# A helical minibinder at the chain ends of hypoxanthine phosphoribosyltransferase

The surface this binder covers is formed mainly by the two ends of its target, a hypoxanthine phosphoribosyltransferase from Bacillota. The N-terminal segment offers a cluster of polar and charged side chains. Beside it, the C-terminal segment runs from a tyrosine through a short helix into a tail that ends in isoleucine. A 70-residue minibinder lays two helices across both. Every structure and binding outcome described here is computed, and none is measured.

Target sequence: MLKSDIKEILITEEQLKRRTEEIGAQITKDYEDKDVILVGVLKGAMPFLCDLMRQIHLPVSIDTICVSSYGAGTVSSGEVQIKKDIDSDIKGKHVIIVEDIIDTGITMAALKNIFCERGAESVEIAVCLDKKERRQKEVFTKYVGFEIPDEFIVGYGCDYAEKYRNLPYICTLYPSVFEHI

Starting binder sequence: QPPPLTEAQLAQKYARMAAEIREGHEKMMAELRAEGDEQGIRFERRYFAERMADLERKYLEKLAQIRARQ

Backbone model:
Amino acid sequence: MLKSDIKEILITEEQLKRRTEEIGAQITKDYEDKDVILVGVLKGAMPFLCDLMRQIHLPVSIDTICVSSYGAGTVSSGEVQIKKDIDSDIKGKHVIIVEDIIDTGITMAALKNIFCERGAESVEIAVCLDKKERRQKEVFTKYVGFEIPDEFIVGYGCDYAEKYRNLPYICTLYPSVFEHI
Amino acid sequence: QPPPLTEAQLAQKYARMAAEIREGHEKMMAELRAEGDEQGIRFERRYFAERMADLERKYLEKLAQIRARQ
């Protein structure tokens, strides 16, 4: 049951499905004969990871990582705190970091460096959503689902206060949902 | 940290937020009626009433705080 909180659907379920198929096919081509592991950044990447992995027609391994930024008010610190790390040994493997959204690029740049330091043969990034206007740290994103405006969005794993992650599309909320009077 | 709101600014913010809640409510009600979803209509009416009451309560609390600082 949809709530009246949704202002506008930006990316439909059908658009997400078709774009994920395209990215999966490109990864299949790009990683032929390579030992590939997808590392999903929880919790937001869950829907995209699950849909994407089924569109990659290669033997792939799956792992997850859960991170948080250093406390409120340290936006530009560049610190990444790992809450749950990968279990896999990635030395010599080709890692694809799978994320729901990239905005500043700080977290993704840090994770890319961490996996490179652990001996990954390569580290690439697949993001469902790219907020280029929010970029602060340059980081190459090889696979991008959609570029989106600098708006507060939810759905397809993206949340507000742990709500709306289960929506099958990407949408905006009315500002009154997340603003406080 | 945002600057403190004046009473006029608070009233304007309250009016905007109330209008947004009403707009979402009307759009959702139109969809629910077109689908014949009677359970959804009852839920949406309750949700709308709860949201409006909560917004008004918080507005009045904030207004009292502003007046107490003057």

The target residues discussed fall within positions 1–7 and 174–181, and the binder residues between 10 and 62. In each round, a script alters the working design, the best so far, and the variant is compared with it.

## The terminal isoleucine and the polar patch

Round 1 changes Y14→L in helix 1, and the model suggests that this leaves affinity about where it was. Tyrosine and leucine both rest against target I181, so a nonpolar contact seems sufficient here, with or without a ring. The working design keeps Y14.

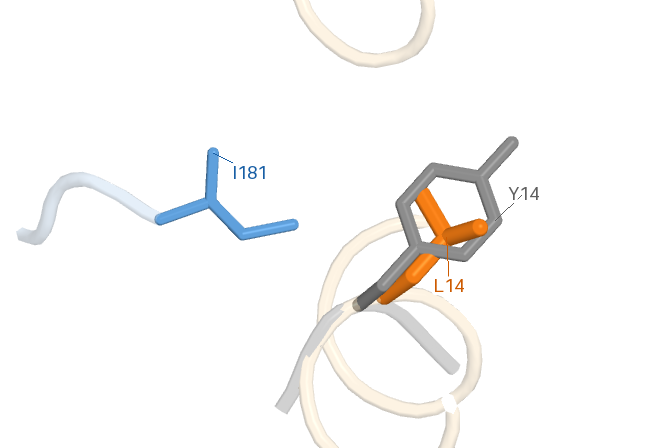
Y14→L beside target I181, with the old side chain in gray, the new one in orange and target residues in blue. These views use one predicted model apiece and draw its polar contacts as dashes; the discussion ignores those that don't recur across predictions.

Round 2 combines K27→W with K62→F, and the binder is predicted to bind far worse. Binder K27 hydrogen-bonds to target Y174 and the backbone of K7, while K62 in helix 2 only grazes I181. The variant has no reliable placement on the target. Losing the flexible lysine donor at 27 is a plausible cause, but the effects cannot be separated. Both changes are dropped.

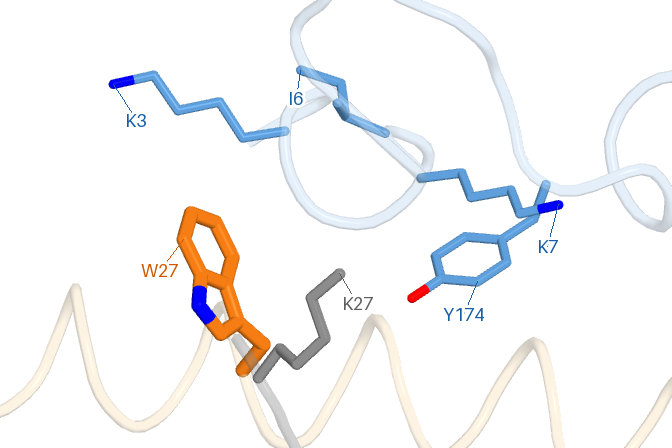
K27→W near target K3, I6, K7 and Y174.

If the binder takes on Y47→F in helix 2, as in round 3, its engagement will likely be impaired. Y47 lies against target D5 and hydrogen-bonds to it, whereas the phenylalanine variant cannot be docked with confidence. Only the hydroxyl is removed, which suggests that the aspartate needs a polar partner here. Y47 stays.

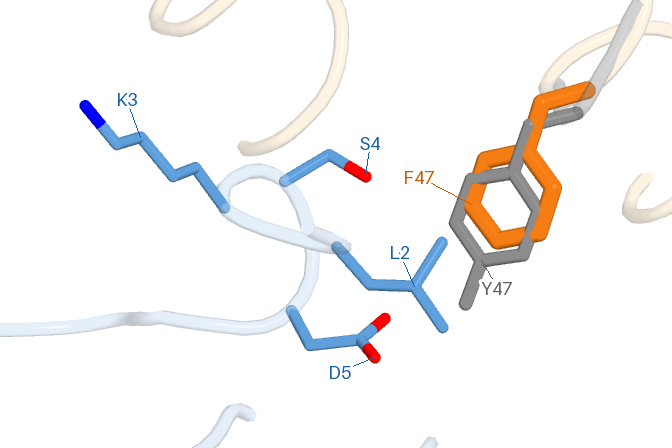
Y47→F near target L2, K3, S4 and D5.

Round 4 pairs K27→R with R51→Y, which would probably compromise binding severely. No dependable complex emerges. Arginine preserves the charge at 27 but brings a broader tip to the site between target K7 and Y174, and tyrosine cannot reproduce the salt bridge from binder R51 to target D5. Either could be responsible, and neither is kept.

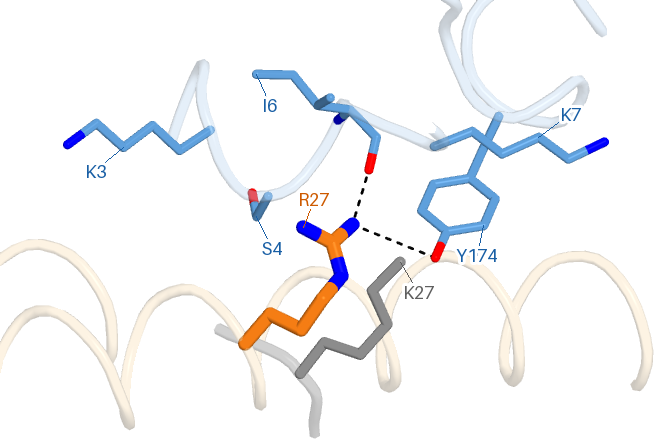
K27→R near target K3, S4, I6, K7 and Y174.

In round 5, K62→M leaves modelled affinity essentially unchanged. Both side chains merely brush target I181, so the charge at this peripheral position appears to matter little. The working design retains K62.

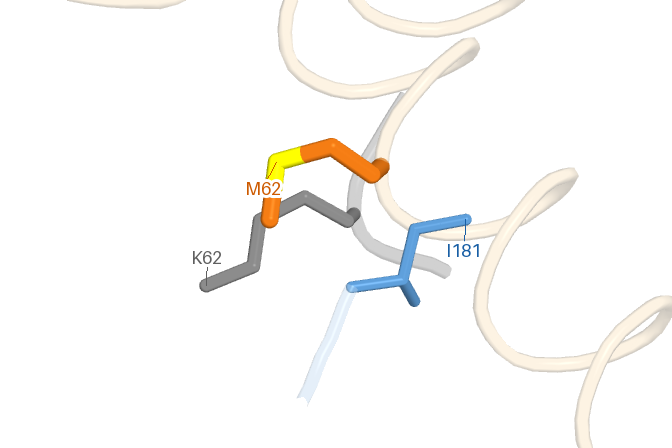
K62→M beside target I181.

## Along helix 1

Round 6 introduces G24→H, which is predicted to make binding much weaker. Binder G24 sits just within reach of target S4 and Y174, and with histidine there the model finds no convincing arrangement. The likely explanation is steric: glycine lets the helix approach closely, leaving little room for a ring. The change is discarded.

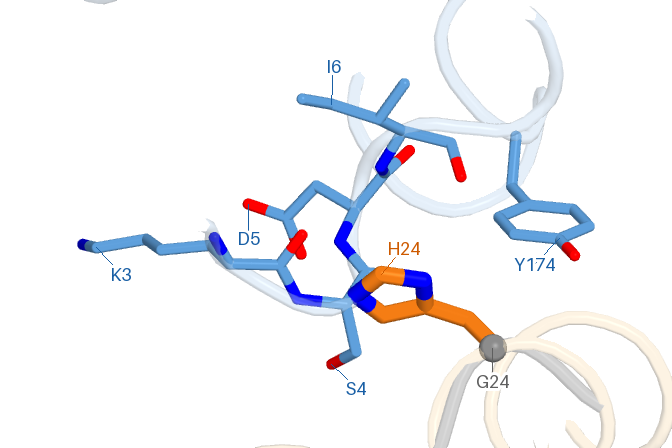
G24→H laid onto the earlier design's pose, near target S4, D5, I6 and Y174.

With H25→K in round 7, engagement will likely be preserved. Histidine and lysine each make only glancing contact with target S4. One step along the helix from G24, the side chain presumably points more toward solvent and has room to vary. H25 remains.

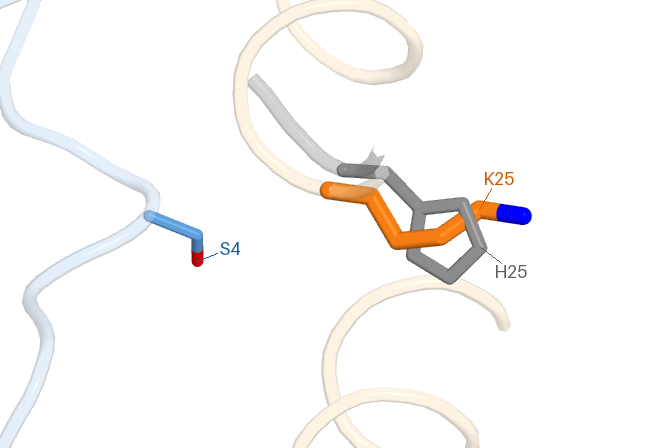
H25→K beside target S4.

Round 8 makes K13→V, and binding would probably suffer greatly. Binder K13 does double duty, lying against target I181 and hydrogen-bonding to the backbone of H180. The valine variant has no trustworthy pose. Valine is short, has no side-chain donor and is less favorable in helices, any of which may count. K13 is retained.

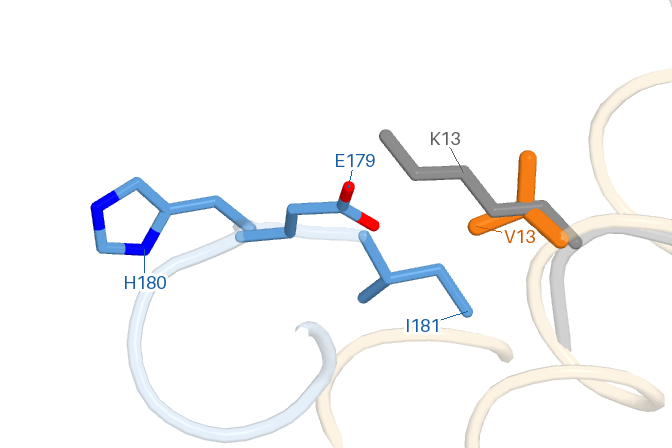
K13→V laid onto the earlier design's pose, near target E179, H180 and I181.

For round 9, which joins E23→M to L55→V, the model suggests far lower affinity. Binder E23 touches and hydrogen-bonds to target Y174, while L55 in helix 2 helps enclose I181. The altered binder cannot be placed reliably. Methionine is a poor substitute for a carboxylate acceptor and valine has less reach than leucine, but their shares in the loss are unknown. Both are rejected.

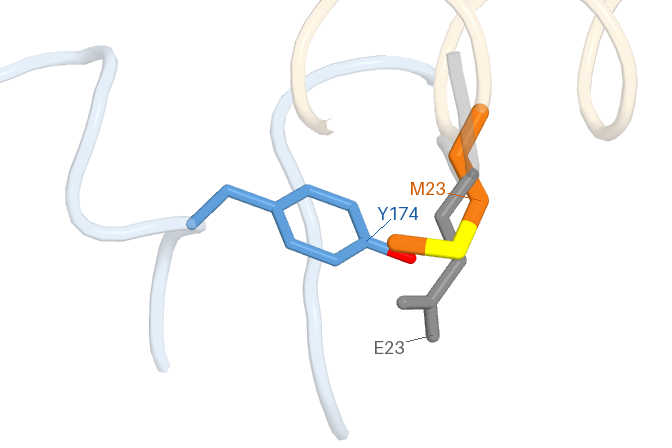
E23→M beside target Y174.

Round 10 tries K13→E, and the predicted binding is far worse, again without a credible pose. Glutamate cannot donate lysine's hydrogen bond to the target H180 backbone, and it brings negative charge near target E179 and the chain's end. Together with the valine result, this points to a need for a long, positive donor. The working design is still the starting sequence.

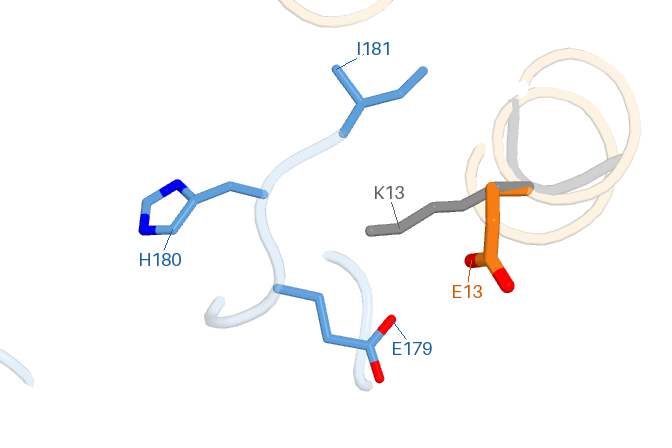
K13→E laid onto the earlier design's pose, near target E179, H180 and I181.

## The face against the target's tail

If the binder takes on both Y14→F and M17→F, as in round 11, its engagement will likely be enhanced. Position 14 keeps its contact with target I181. F17 covers target S176, E179 and I181, as methionine does, and also reaches H180. Elsewhere, binder R51 gains a hydrogen bond to target S176, while binder R16 loses its salt bridge to E179. A broad ring may fit the tail more fully, although neither change is tested alone. Both enter the working design.

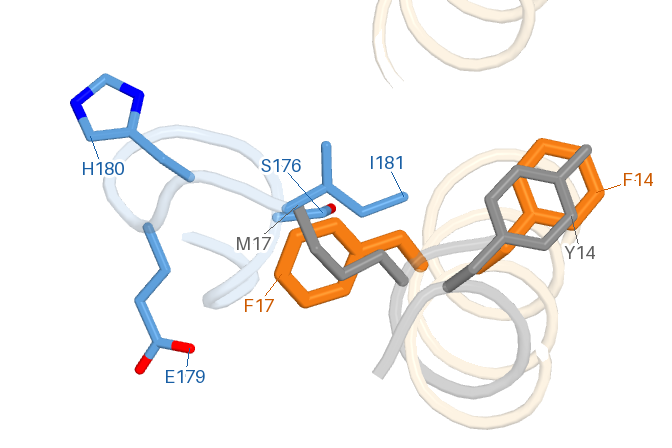
M17→F and Y14→F with target S176, E179, H180 and I181.

Round 12 makes F14→W, which would probably leave binding much the same. The larger ring still meets target I181. The salt bridge from binder R16 to target E179 returns, and the new bond from R51 to S176 disappears. Position 14 seems to accept hydrophobic side chains of quite different sizes. F14 stays.

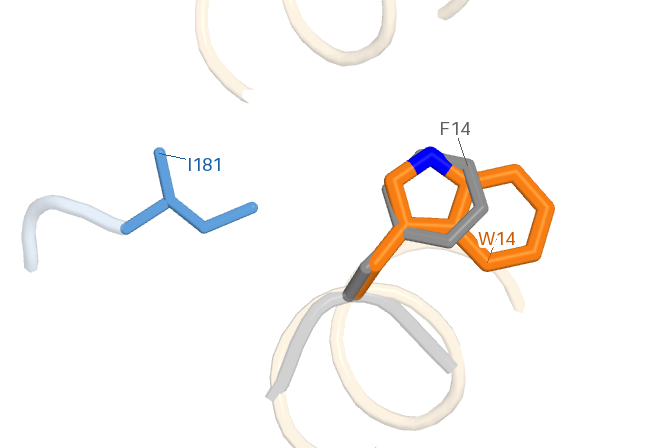
F14→W beside target I181.

## Around the target's N-terminal helix

In round 13, the model suggests that E44→A in helix 2 leaves affinity roughly level. Binder E44 hydrogen-bonds to target S4, whereas alanine makes no lasting contact, and the bond from R51 to target S176 also lapses. These bonds appear dispensable, perhaps because water satisfies the same groups about as well. The working design keeps E44.

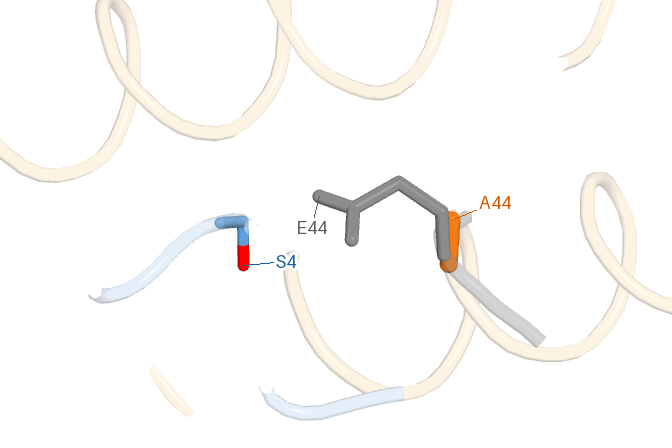
E44→A beside target S4.

Round 14 tests G24→A, and the binder is predicted to bind worse. Where glycine skims target S4 and Y174, alanine presses on Y174. Binder E23 then loses both its packing and its hydrogen bond with that tyrosine, and K27 loses its bond to it too. Even a methyl group seems enough to displace these neighbors, so one added contact comes at a high price. G24 is retained.

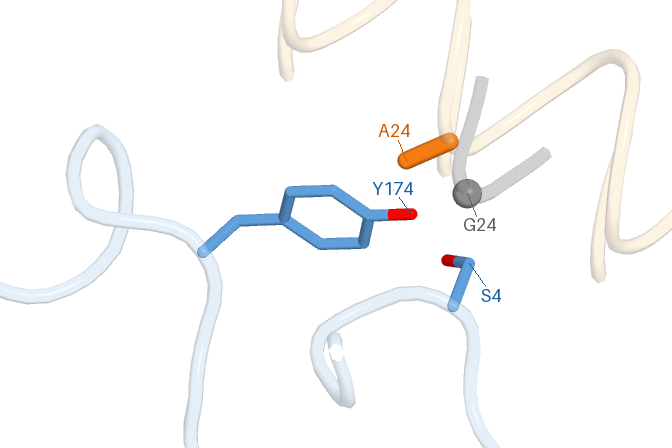
G24→A with target S4 and Y174.

With M28→E in helix 1, round 15 yields an engagement that will likely be stronger. Glutamate lies against target K3 and S4, just as methionine does, while the bond from binder R51 to target S176 is lost. These contacts do not explain the gain. An acidic group may suit the surroundings of a lysine, though no salt bridge from E28 is seen. The change is carried forward.

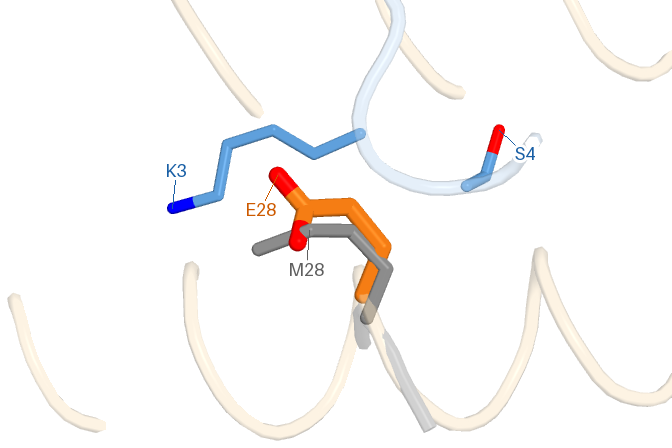
M28→E with target K3 and S4.

Round 16 makes G24→E, which would probably weaken binding drastically. The light contact of glycine with target S4 and Y174 gives way to a model with no settled pose. Nearby target D5 may repel the carboxylate, but crowding is the explanation that fits histidine, alanine and glutamate alike. Glycine stays.

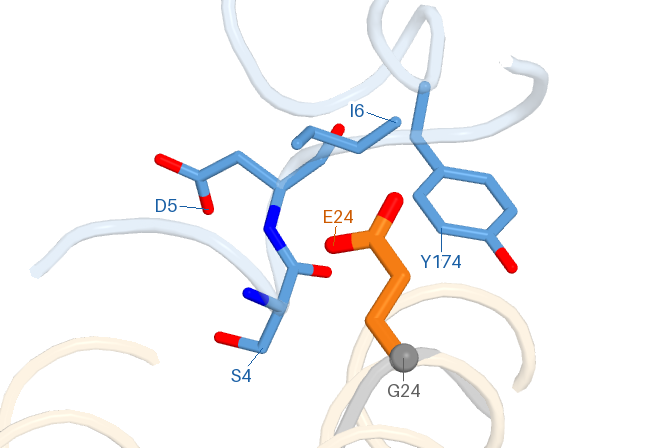
G24→E laid onto the earlier design's pose, near target S4, D5, I6 and Y174.

In round 17, R51→K raises the modelled affinity. Arginine forms a salt bridge with target D5 and, in the working design, a hydrogen bond to the S176 backbone. Lysine keeps the bridge and bonds to target S4 instead. Its compact ammonium group may fit the adjacent serine and aspartate better than the wide guanidinium does. K51 joins the working design.

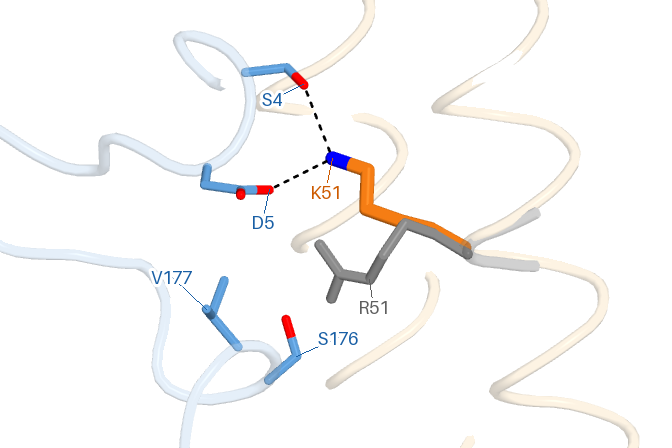
R51→K with target S4, D5, S176 and V177.

## Beside the tail's glutamate

Round 18 introduces F17→R, and binding is predicted to be far worse. Phenylalanine spans target S176, E179, H180 and I181. Arginine shifts toward P175 and S176 and forms a salt bridge with E179, giving up H180 and I181. Binder I21 gains contact with target S176 and binder K58 bonds to H180, but K13 loses its bond to the H180 backbone and E20 loses one to S176. The new polar contacts apparently cannot replace the nonpolar cover and the bonds it accompanies. F17 is kept.

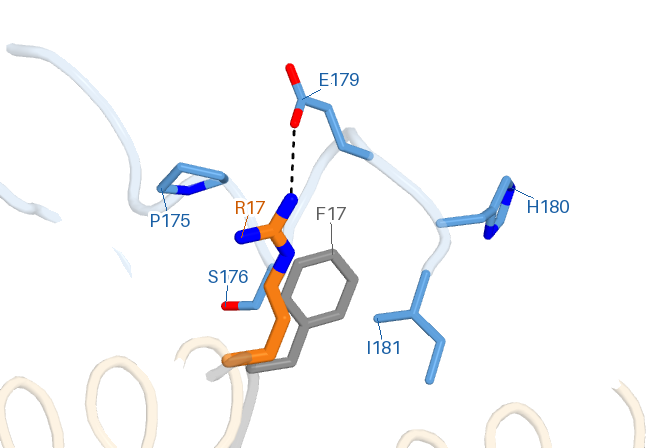
F17→R with target P175, S176, E179, H180 and I181.

## The interface as a whole

The best design carries Y14→F, M17→F, M28→E and R51→K. It is predicted to bind far better than the starting binder, and its interface is modelled with confidence.

Final binder sequence: QPPPLTEAQLAQKFARFAAEIREGHEKEMAELRAEGDEQGIRFERRYFAEKMADLERKYLEKLAQIRARQ

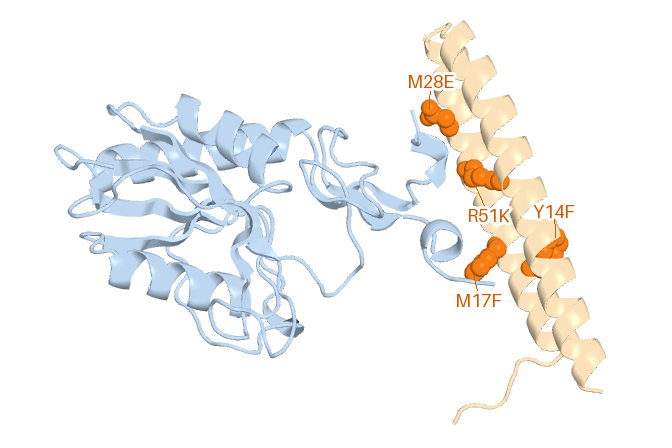
The final complex, with the target in pale blue, the binder in pale orange and the side chains that differ from the start as orange spheres.

At the target's tail, the predictions favor a nonpolar enclosure of I181, supplied by binder L10, F14, F17, L55 and Y59. Position 14 tolerates varied hydrophobic residues, while the best design has phenylalanine at 17. Lysine is preferred at 13, where it reaches the target H180 backbone.

In the middle, they favor glycine at binder position 24, which appears to let E23 and K27 hydrogen-bond to target Y174. Those neighbors are sensible to keep, although each is altered only alongside another change. Binder E20, never varied, bonds to target S176.

At the N-terminal end, they favor polar complementarity: the hydroxyl of binder Y47 and a lysine at 51 for target D5, and glutamate at 28 near target K3 and S4. In the final model, binder E31 also pairs with target K3, and F43 covers target M1 and L2. Binder positions 25, 44 and 62 each accept the single change tried.

The predictions argue against adding a side chain at 24, putting a short or acidic residue at 13, removing the hydroxyl at 47, or trading the ring at 17 for arginine, even when that creates a salt bridge.